# Fitting a nanobody to a helical site on MazG

A binder for this site must cover nonpolar side chains without leaving the polar groups among them buried and unpaired. The target is a protein from Actinomycetes containing a putative catalytic core domain of the NTP pyrophosphohydrolase MazG. A proline-rich loop leads into helices that display alanine, leucine and tryptophan alongside acidic and basic residues, and the binder set against them is a 125-residue nanobody.

Target sequence: MRQRPENRPPVWPTLAALVDWLNTANGSGERETSLRLLKLVEEAGEVASAYAGAVGQNPRKGRTHTYKDVADELCDVALTALVALHSFVPDPEGHFAARLAHVSARVGVQASTEETP

Starting nanobody: EVQLVESGGGVVQPGGSLRLSCAASGFLSDDAVWYWYRQAAGIERELIAAILPTGRKLYVDSVKGRFTISRDNSENTMYLQMNSLRAEDTGLYYCARVDIFGDPPEGDFTLSFSWGQGTLVTVSS

Folding the sequences together gives this model.
């Protein structure tokens, strides 16, 4: 049964808590910032692996993953990126919202093009 | 499995005060985020305050300066001190909690999200 939206943890306070949890355990210096960025690259690789497995890219291995696995890895990429964002701006939520508005305005030129060559 | 039980709701005059409590039991992590939400009639639940594992506190603008979130980790209990109450603060107040489990050096975590049943606060003349 699908959960109602209000039964899910609030995104930005929960992200802040995860960042605090990581900082307490690992520190928050330049080395840790680099490792959080490296984690993002790792998660992107997991998306590729999950998709290859879901479509059976290697016939000898068969289908080793599902599309749900791909969706889970994509969510991990997004969460990892947002965790890392906290190391670069004082207001990650505001920064992301402004970026979304910027991208939406470019894509949403409603009378004309939806892509750039 | 985590259970949350709220208490401390009641009827109070405008300008009055109430203190809500939320006790947690079950399979609890050492690292948890606690939340207070409220729900007025006909409106979606809104997050109003949070206290992070580090003790850092977050509030929405409508309650800043009037409400104080706190916790006692040894009793697995969170509190909401509500002062200068207004009619618009009337509603059902819910406790919620995220328990964080995992391995921080690996950047791996699992979240367990739990809700309480709610306690009613009525602010009226």
């Amino acid at each position: 049964m699908r959960q109602r939206p209000e039964n899910r943890p609030p995104v930005w306070p929960t992200l802040a808590a995860l960042v605090d949890w990581l900082n307490t355990a690992n520190g928050s210096g330049e080395r840790e910032t680099s490792l959080r960025l490296l984690k993002l690259v790792e998660e992107a690789g997991e998306v590729a692996s999950a998709y290859a497995g879901a479509v059976g890219q290697n016939p000898r291995k068969g289908r080793t993953h599902t599309y749900k696995d791909v969706a889970d890895e994509l969510c991990d990429v997004a969460l990892t990126a947002l965790v890392a964002l906290h190391s670069f701006v004082p207001d990650p939520e505001g920064h992301f919202a402004a970026r979304l508005a910027h991208v939406s305005a470019r894509v949403g030129v409603q009378a004309s093009t939806e892509e750039t060559p | 499995e985590v259970q949350l039980v709220e208490s401390g709701g009641g009827v109070v005059q405008p300008g009055g005060s109430l203190r809500l409590s939320c006790a947690a039991s079950g399979f609890l992590s050492d690292d948890a985020v606690w939340y207070w939400y409220r729900q007025a009639a006909g409106i979606e639940r809104e997050l109003i305050a949070a206290i992070l594992p580090t003790g850092r506190k977050l509030y929405v603008d409508s309650v800043k300066g009037r409400f104080t979130i706190s916790r006692d980790n040894s009793e697995n209990t969170m509190y909401l001190q509500m002062n200068s109450l207004r009619a618009e603060d009337t509603g059902l107040y819910y406790c919620a909690r995220v328990d964080i489990f995992g391995d921080p050096p690996e950047g791996d975590f699992t979240l367990s999200f739990s809700w309480g049943q709610g306690t009613l606060v009525t602010v009226s003349s």

All structures and outcomes here are computed, and none rests on measurement. Numbering is sequential along each chain, with no antibody scheme applied, and residues belong to the binder unless identified as the target's. Each trial makes one or more swaps in the best design so far, called the reference.

## Around the target's tryptophan and its helix

The computed result for D31S is essentially unaltered binding. In CDR1, D31 lies against target W21 and hydrogen-bonds to it, whereas serine only grazes the ring. Elsewhere, V98 gains a contact with target T14. The aspartate's interactions appear either minor or compensated, and the starting design remains the reference.

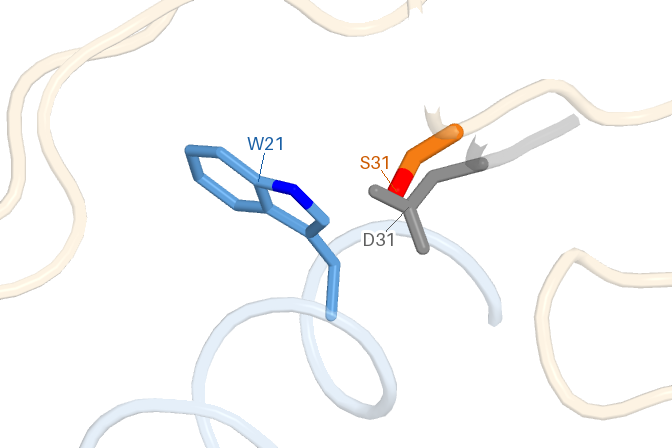
D31S beside target W21, with the old side chain in gray, the new one in orange and the target in blue. Here and below, any dashes link polar atoms that lie close in one sampled model; the description keeps to bonds found in a majority of the models.

If P104M is made, the binder is predicted to bind worse. This CDR3 proline rests on target W21 and A25, and its backbone hydrogen-bonds to target N26. The methionine variant cannot be placed reliably on the target. Because proline restricts the backbone, a plausible inference is that it holds the loop in a shape suited to these contacts.

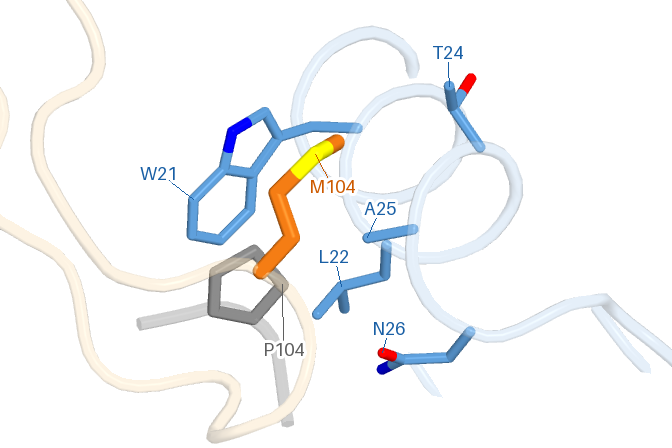
P104M laid onto the reference pose, with target W21, L22, T24, A25 and N26.

Predicted binding strength for the G102F variant seems lower than for the reference. G102, also in CDR3, only brushes target W21, and with phenylalanine there the binding geometry becomes uncertain. The position may lack room for a side chain, or may need backbone angles that glycine adopts most easily.

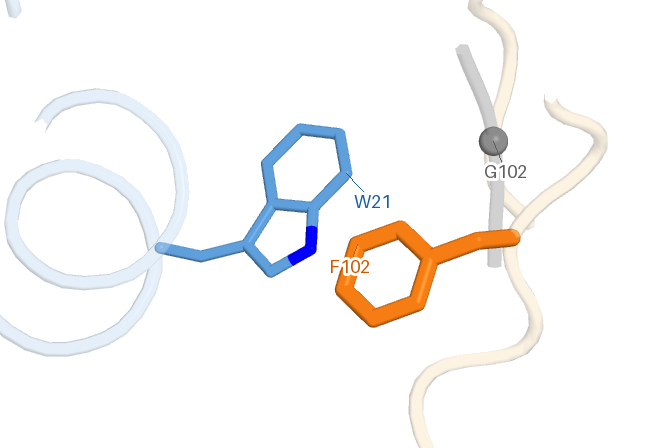
G102F beside target W21.

Modelled affinity after L111F stands below that of the reference. L111 in CDR3 makes marginal contact with target T14 and L18, and the variant has no dependable pose. Such light contacts do not explain the loss, although a larger, flat ring could disturb the loop's own packing.

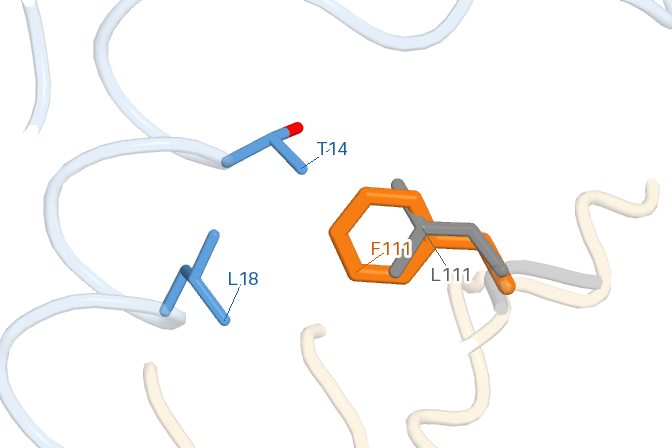
L111F with target T14 and L18.

## The proline-rich loop and the adjoining helix

After L58Y, the binder likely binds as before, according to the prediction. L58 in CDR2 lies against target P13, while tyrosine finds no consistent partner. That nonpolar contact therefore seems dispensable, but the swap brings no gain and is not kept.

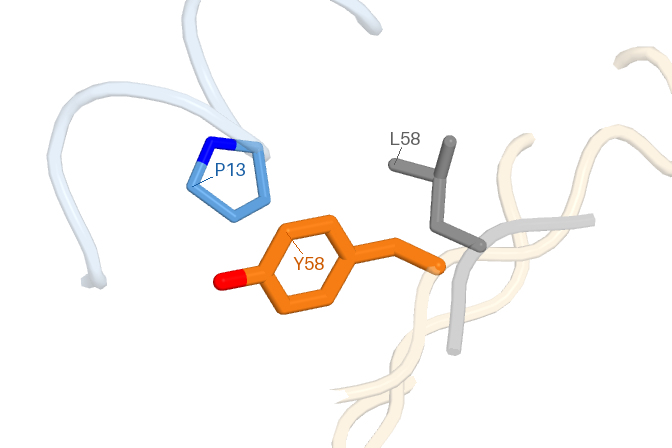
L58Y near target P13.

Computation gives weaker binding for D31N/T54S/F113L. In the reference, D31 meets target W21, T54 in CDR2 hydrogen-bonds to target D20, and F113 in CDR3 covers target N7, R8 and P9. The swaps remove a charge, a methyl group and an aromatic ring at once. No reliable complex emerges, and the loss cannot be assigned to any one of them.

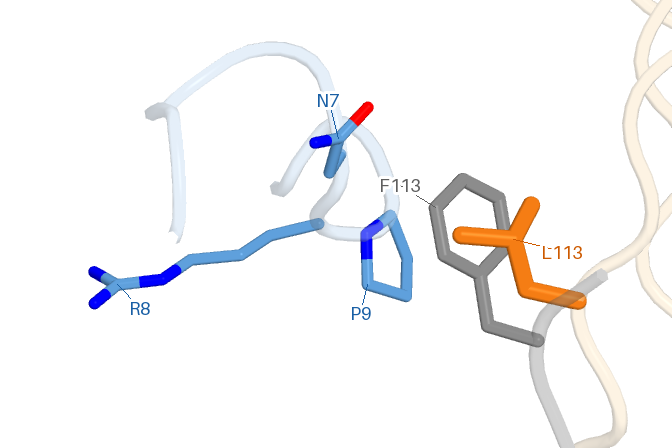
The F113L swap with target N7, R8 and P9.

If Y35R is made, the binder is expected to bind worse. Y35 in CDR1 spans loop and helix, lying against target P10 and hydrogen-bonding to target T14. The arginine variant's position on the target is unresolved. Aromatic rings pair well with proline, and a flexible, charged chain is probably a poor substitute.

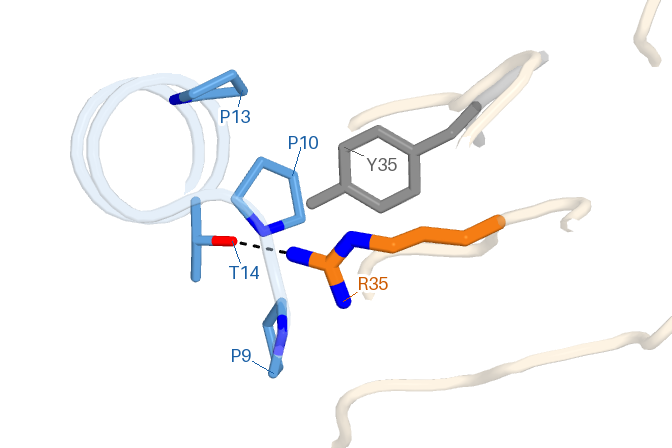
Y35R with target P9, P10, P13 and T14.

## CDR3, from the charged helix to the loop

Predicted binding strength for the G107Y variant is higher than for the reference. Glycine scarcely reaches target L22 and K39. Tyrosine lies against target L22, R36 and K39 and hydrogen-bonds to target E32. Its ring can cover leucine and the hydrocarbon stems of the basic residues while its hydroxyl suits a carboxylate, which probably accounts for the gain. This variant becomes the reference.

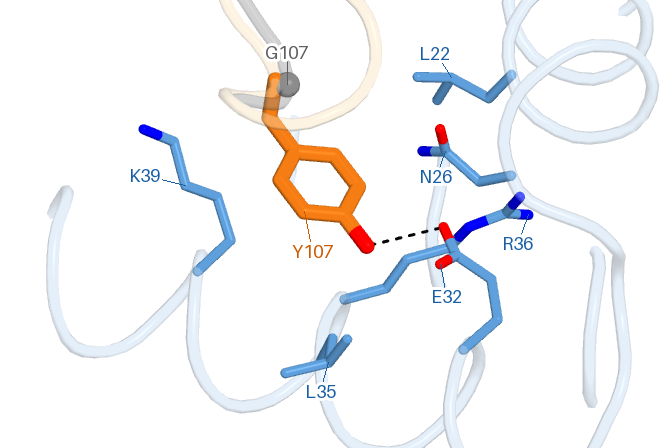
G107Y among target L22, N26, E32, L35, R36 and K39.

Computed affinity after F113Q stands far below that of the reference. Phenylalanine covers target N7, R8 and P9, whereas the glutamine variant has no trustworthy placement. Despite the polar side chains in this target segment, the surface that matters may be the proline ring and nearby carbon atoms, where burying an amide would be costly.

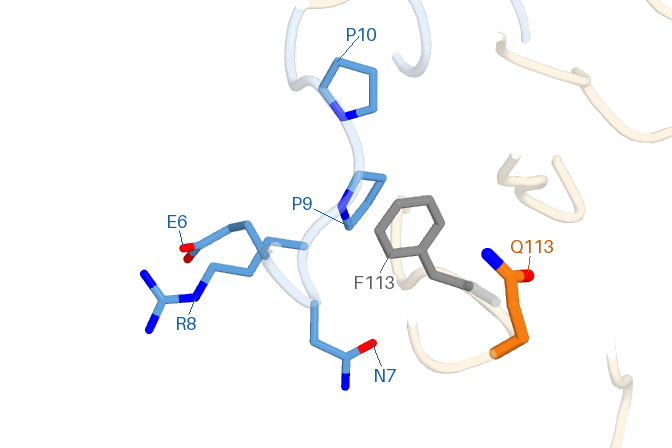
F113Q laid onto the reference pose, with the target loop from E6 to P10.

After F113V, the modelled binder likely binds as before. Valine keeps the contact with target P9 but loses those with target N7 and R8. Set beside the glutamine result, this suggests that nonpolar character matters more here than size. The reference retains F113.

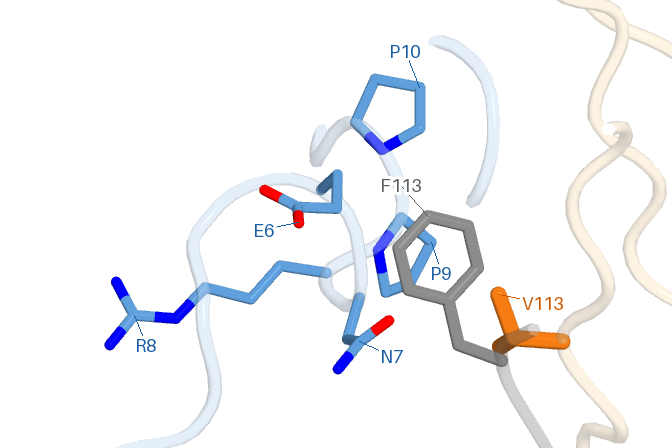
F113V beside the target loop from E6 to P10.

The computed result for G102A is much weaker binding. Only a methyl group is added where glycine skims target W21, yet the complex is no longer well defined. Since both small and large replacements are disfavored, a need for glycine's backbone freedom, or for very close clearance, is a reasonable inference.

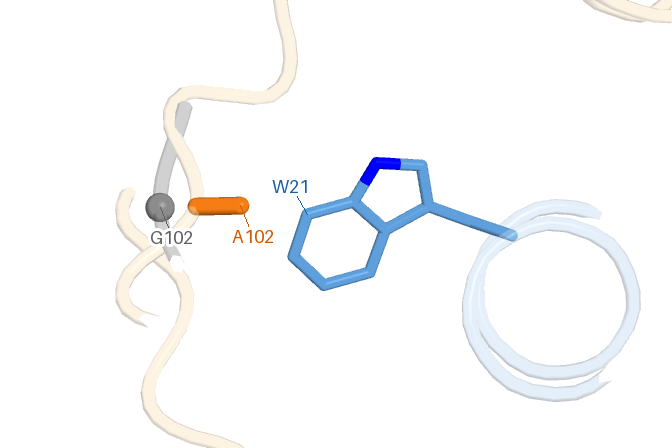
G102A laid onto the reference pose beside target W21.

If F113L is made alone, the binder is predicted to bind about equally well. Leucine reaches target N7, R8 and P9 as phenylalanine does, so aromaticity seems unnecessary. The swap is not kept. It now looks an unlikely sole cause of the loss with D31N/T54S/F113L, although that variant lacks Y107.

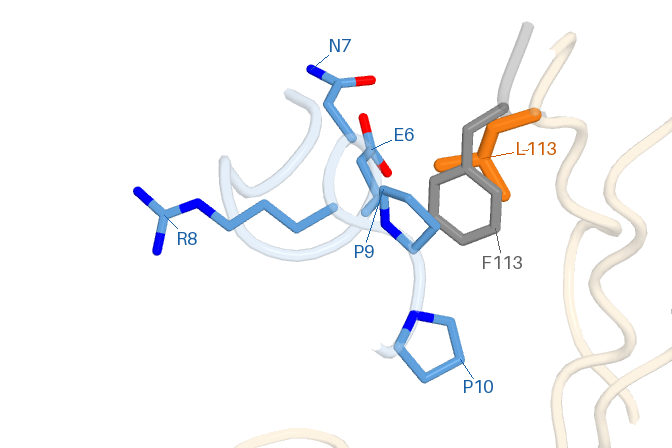
F113L beside the target loop from E6 to P10.

## Ring contacts across CDR1 and CDR3

Modelled binding strength for the Y35Q/P104I/Y107D variant seems far lower than for the reference. It gives up the Y35 ring on target P10, the P104 ring on target W21 and A25, and the Y107 ring on target L22, R36 and K39. Aspartate might also repel target E32, the tyrosine's hydrogen-bond partner. With simultaneous swaps and no credible pose, these effects cannot be separated.

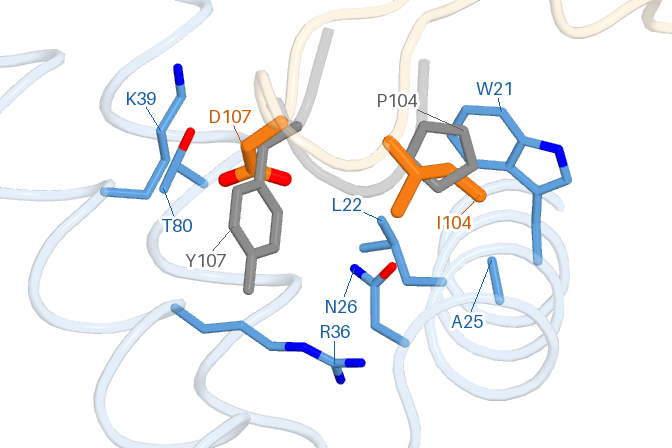
Y107D and P104I laid onto the reference pose, with target W21, L22, A25, N26, R36 and K39.

Predicted affinity after F109Y stands above that of the reference. In CDR3, F109 touches target L18, W21 and L79. Tyrosine retains target L18 and W21, loses target L79 and shows no new hydrogen bond to the target, so the contacts leave the improvement unexplained. Y109 is carried forward alongside Y107.

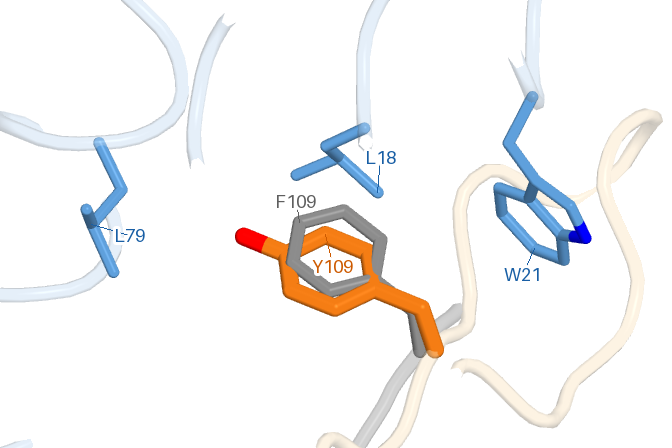
F109Y with target L18, W21 and L79.

After Y35W/P104L/Y109M, the binder is expected to bind much more loosely. The swaps enlarge the residue facing target P10 and T14, relax the backbone beside target A25 and N26, and remove the ring lying on target L18 and W21. The new contacts cannot be established, nor can one swap be blamed. Hydrophobic character alone appears insufficient across these positions taken together.

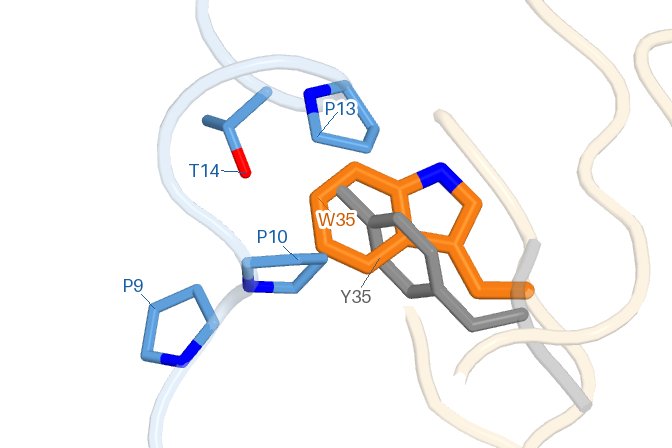
The Y35W swap with target P9, P10, P13 and T14.

Computation gives weaker binding for Y107L. Leucine preserves the contacts that tyrosine now makes with target L22, L35, R36 and K39, but loses both packing and hydrogen bonding with target E32. Meanwhile, target K39 gains a backbone hydrogen bond from binder E106 and a salt bridge with binder D108, which evidently do not compensate. Tyrosine's reach and polar tip seem to matter, and Y107 stays.

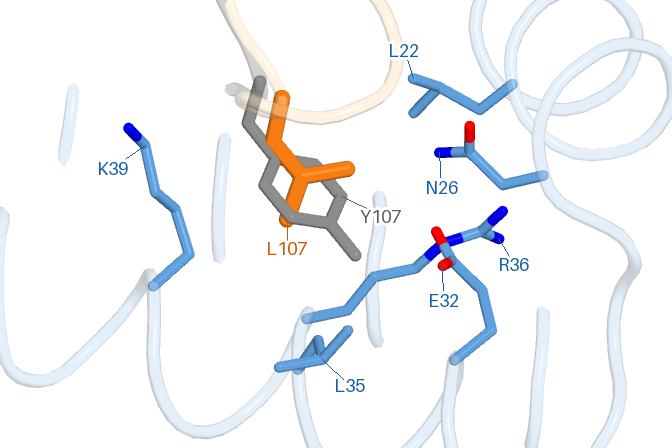
Y107L among target L22, N26, E32, L35, R36 and K39.

## The helix face at target D20 and W21

If D31N/A32P/S112P is made, the binder is predicted to bind better. N31 lies against target W21, as D31 does in the current reference. Neither position 32 in CDR1 nor position 112 in CDR3 holds a stable target contact before or after, and I100 loses its contact with target L18. The contacts thus offer no explanation. The prolines may stiffen their loops in a useful shape, but no swap is tested alone, and all three enter the reference.

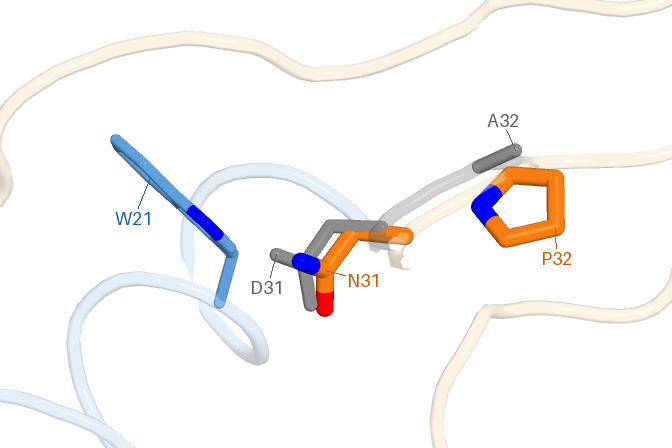
D31N and A32P with target W21.

Computed binding strength for the T54N variant seems level with the reference. Asparagine, like threonine, both touches and hydrogen-bonds to target D20, and I100 regains its contact with target L18. Either side chain can donate a hydrogen bond to a carboxylate, which may explain their equivalence. T54 is retained.

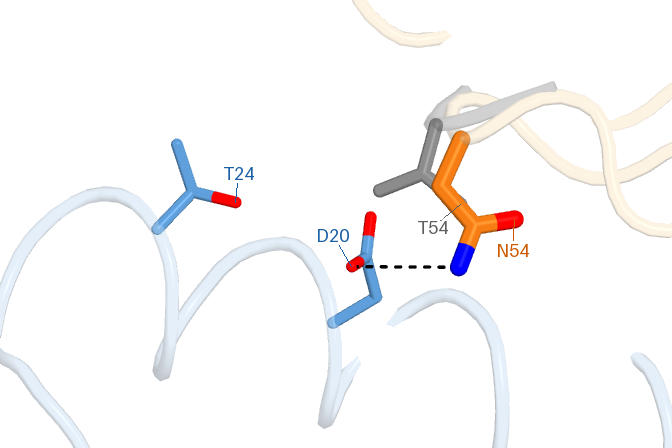
T54N with target D20 and T24.

## The interface as a whole

The best design carries D31N/A32P/G107Y/F109Y/S112P. Its predicted binding is far better than that of the starting nanobody, although the interface is modelled with only moderate confidence.

Final nanobody: EVQLVESGGGVVQPGGSLRLSCAASGFLSDNPVWYWYRQAAGIERELIAAILPTGRKLYVDSVKGRFTISRDNSENTMYLQMNSLRAEDTGLYYCARVDIFGDPPEYDYTLPFSWGQGTLVTVSS

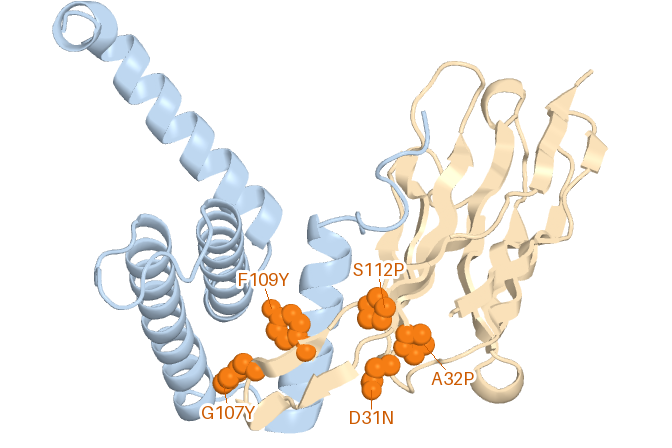
The final complex, with the target in pale blue, the binder in pale orange and the side chains that differ from the start as orange spheres.

The predictions favor a binder that covers the target's helices with CDR3. Tyrosine is preferred at position 107, where it combines packing on target L22, L35, R36 and K39 with a hydrogen bond to target E32, and at position 109, against target L18 and W21. Nearby, G102 and P104 are best preserved, probably for loop shape. On the target's proline-rich loop, the preference is for Y35 against target P10 and a nonpolar residue at position 113 against target P9, whether phenylalanine, leucine or valine.

There is more latitude at positions 31 and 58, and position 54 accepts threonine or asparagine opposite target D20. N31, P32 and P112 are supported only as a set. The predictions disfavor adding a side chain at position 102, replacing P104, or placing arginine at 35, leucine at 107, phenylalanine at 111 or glutamine at 113.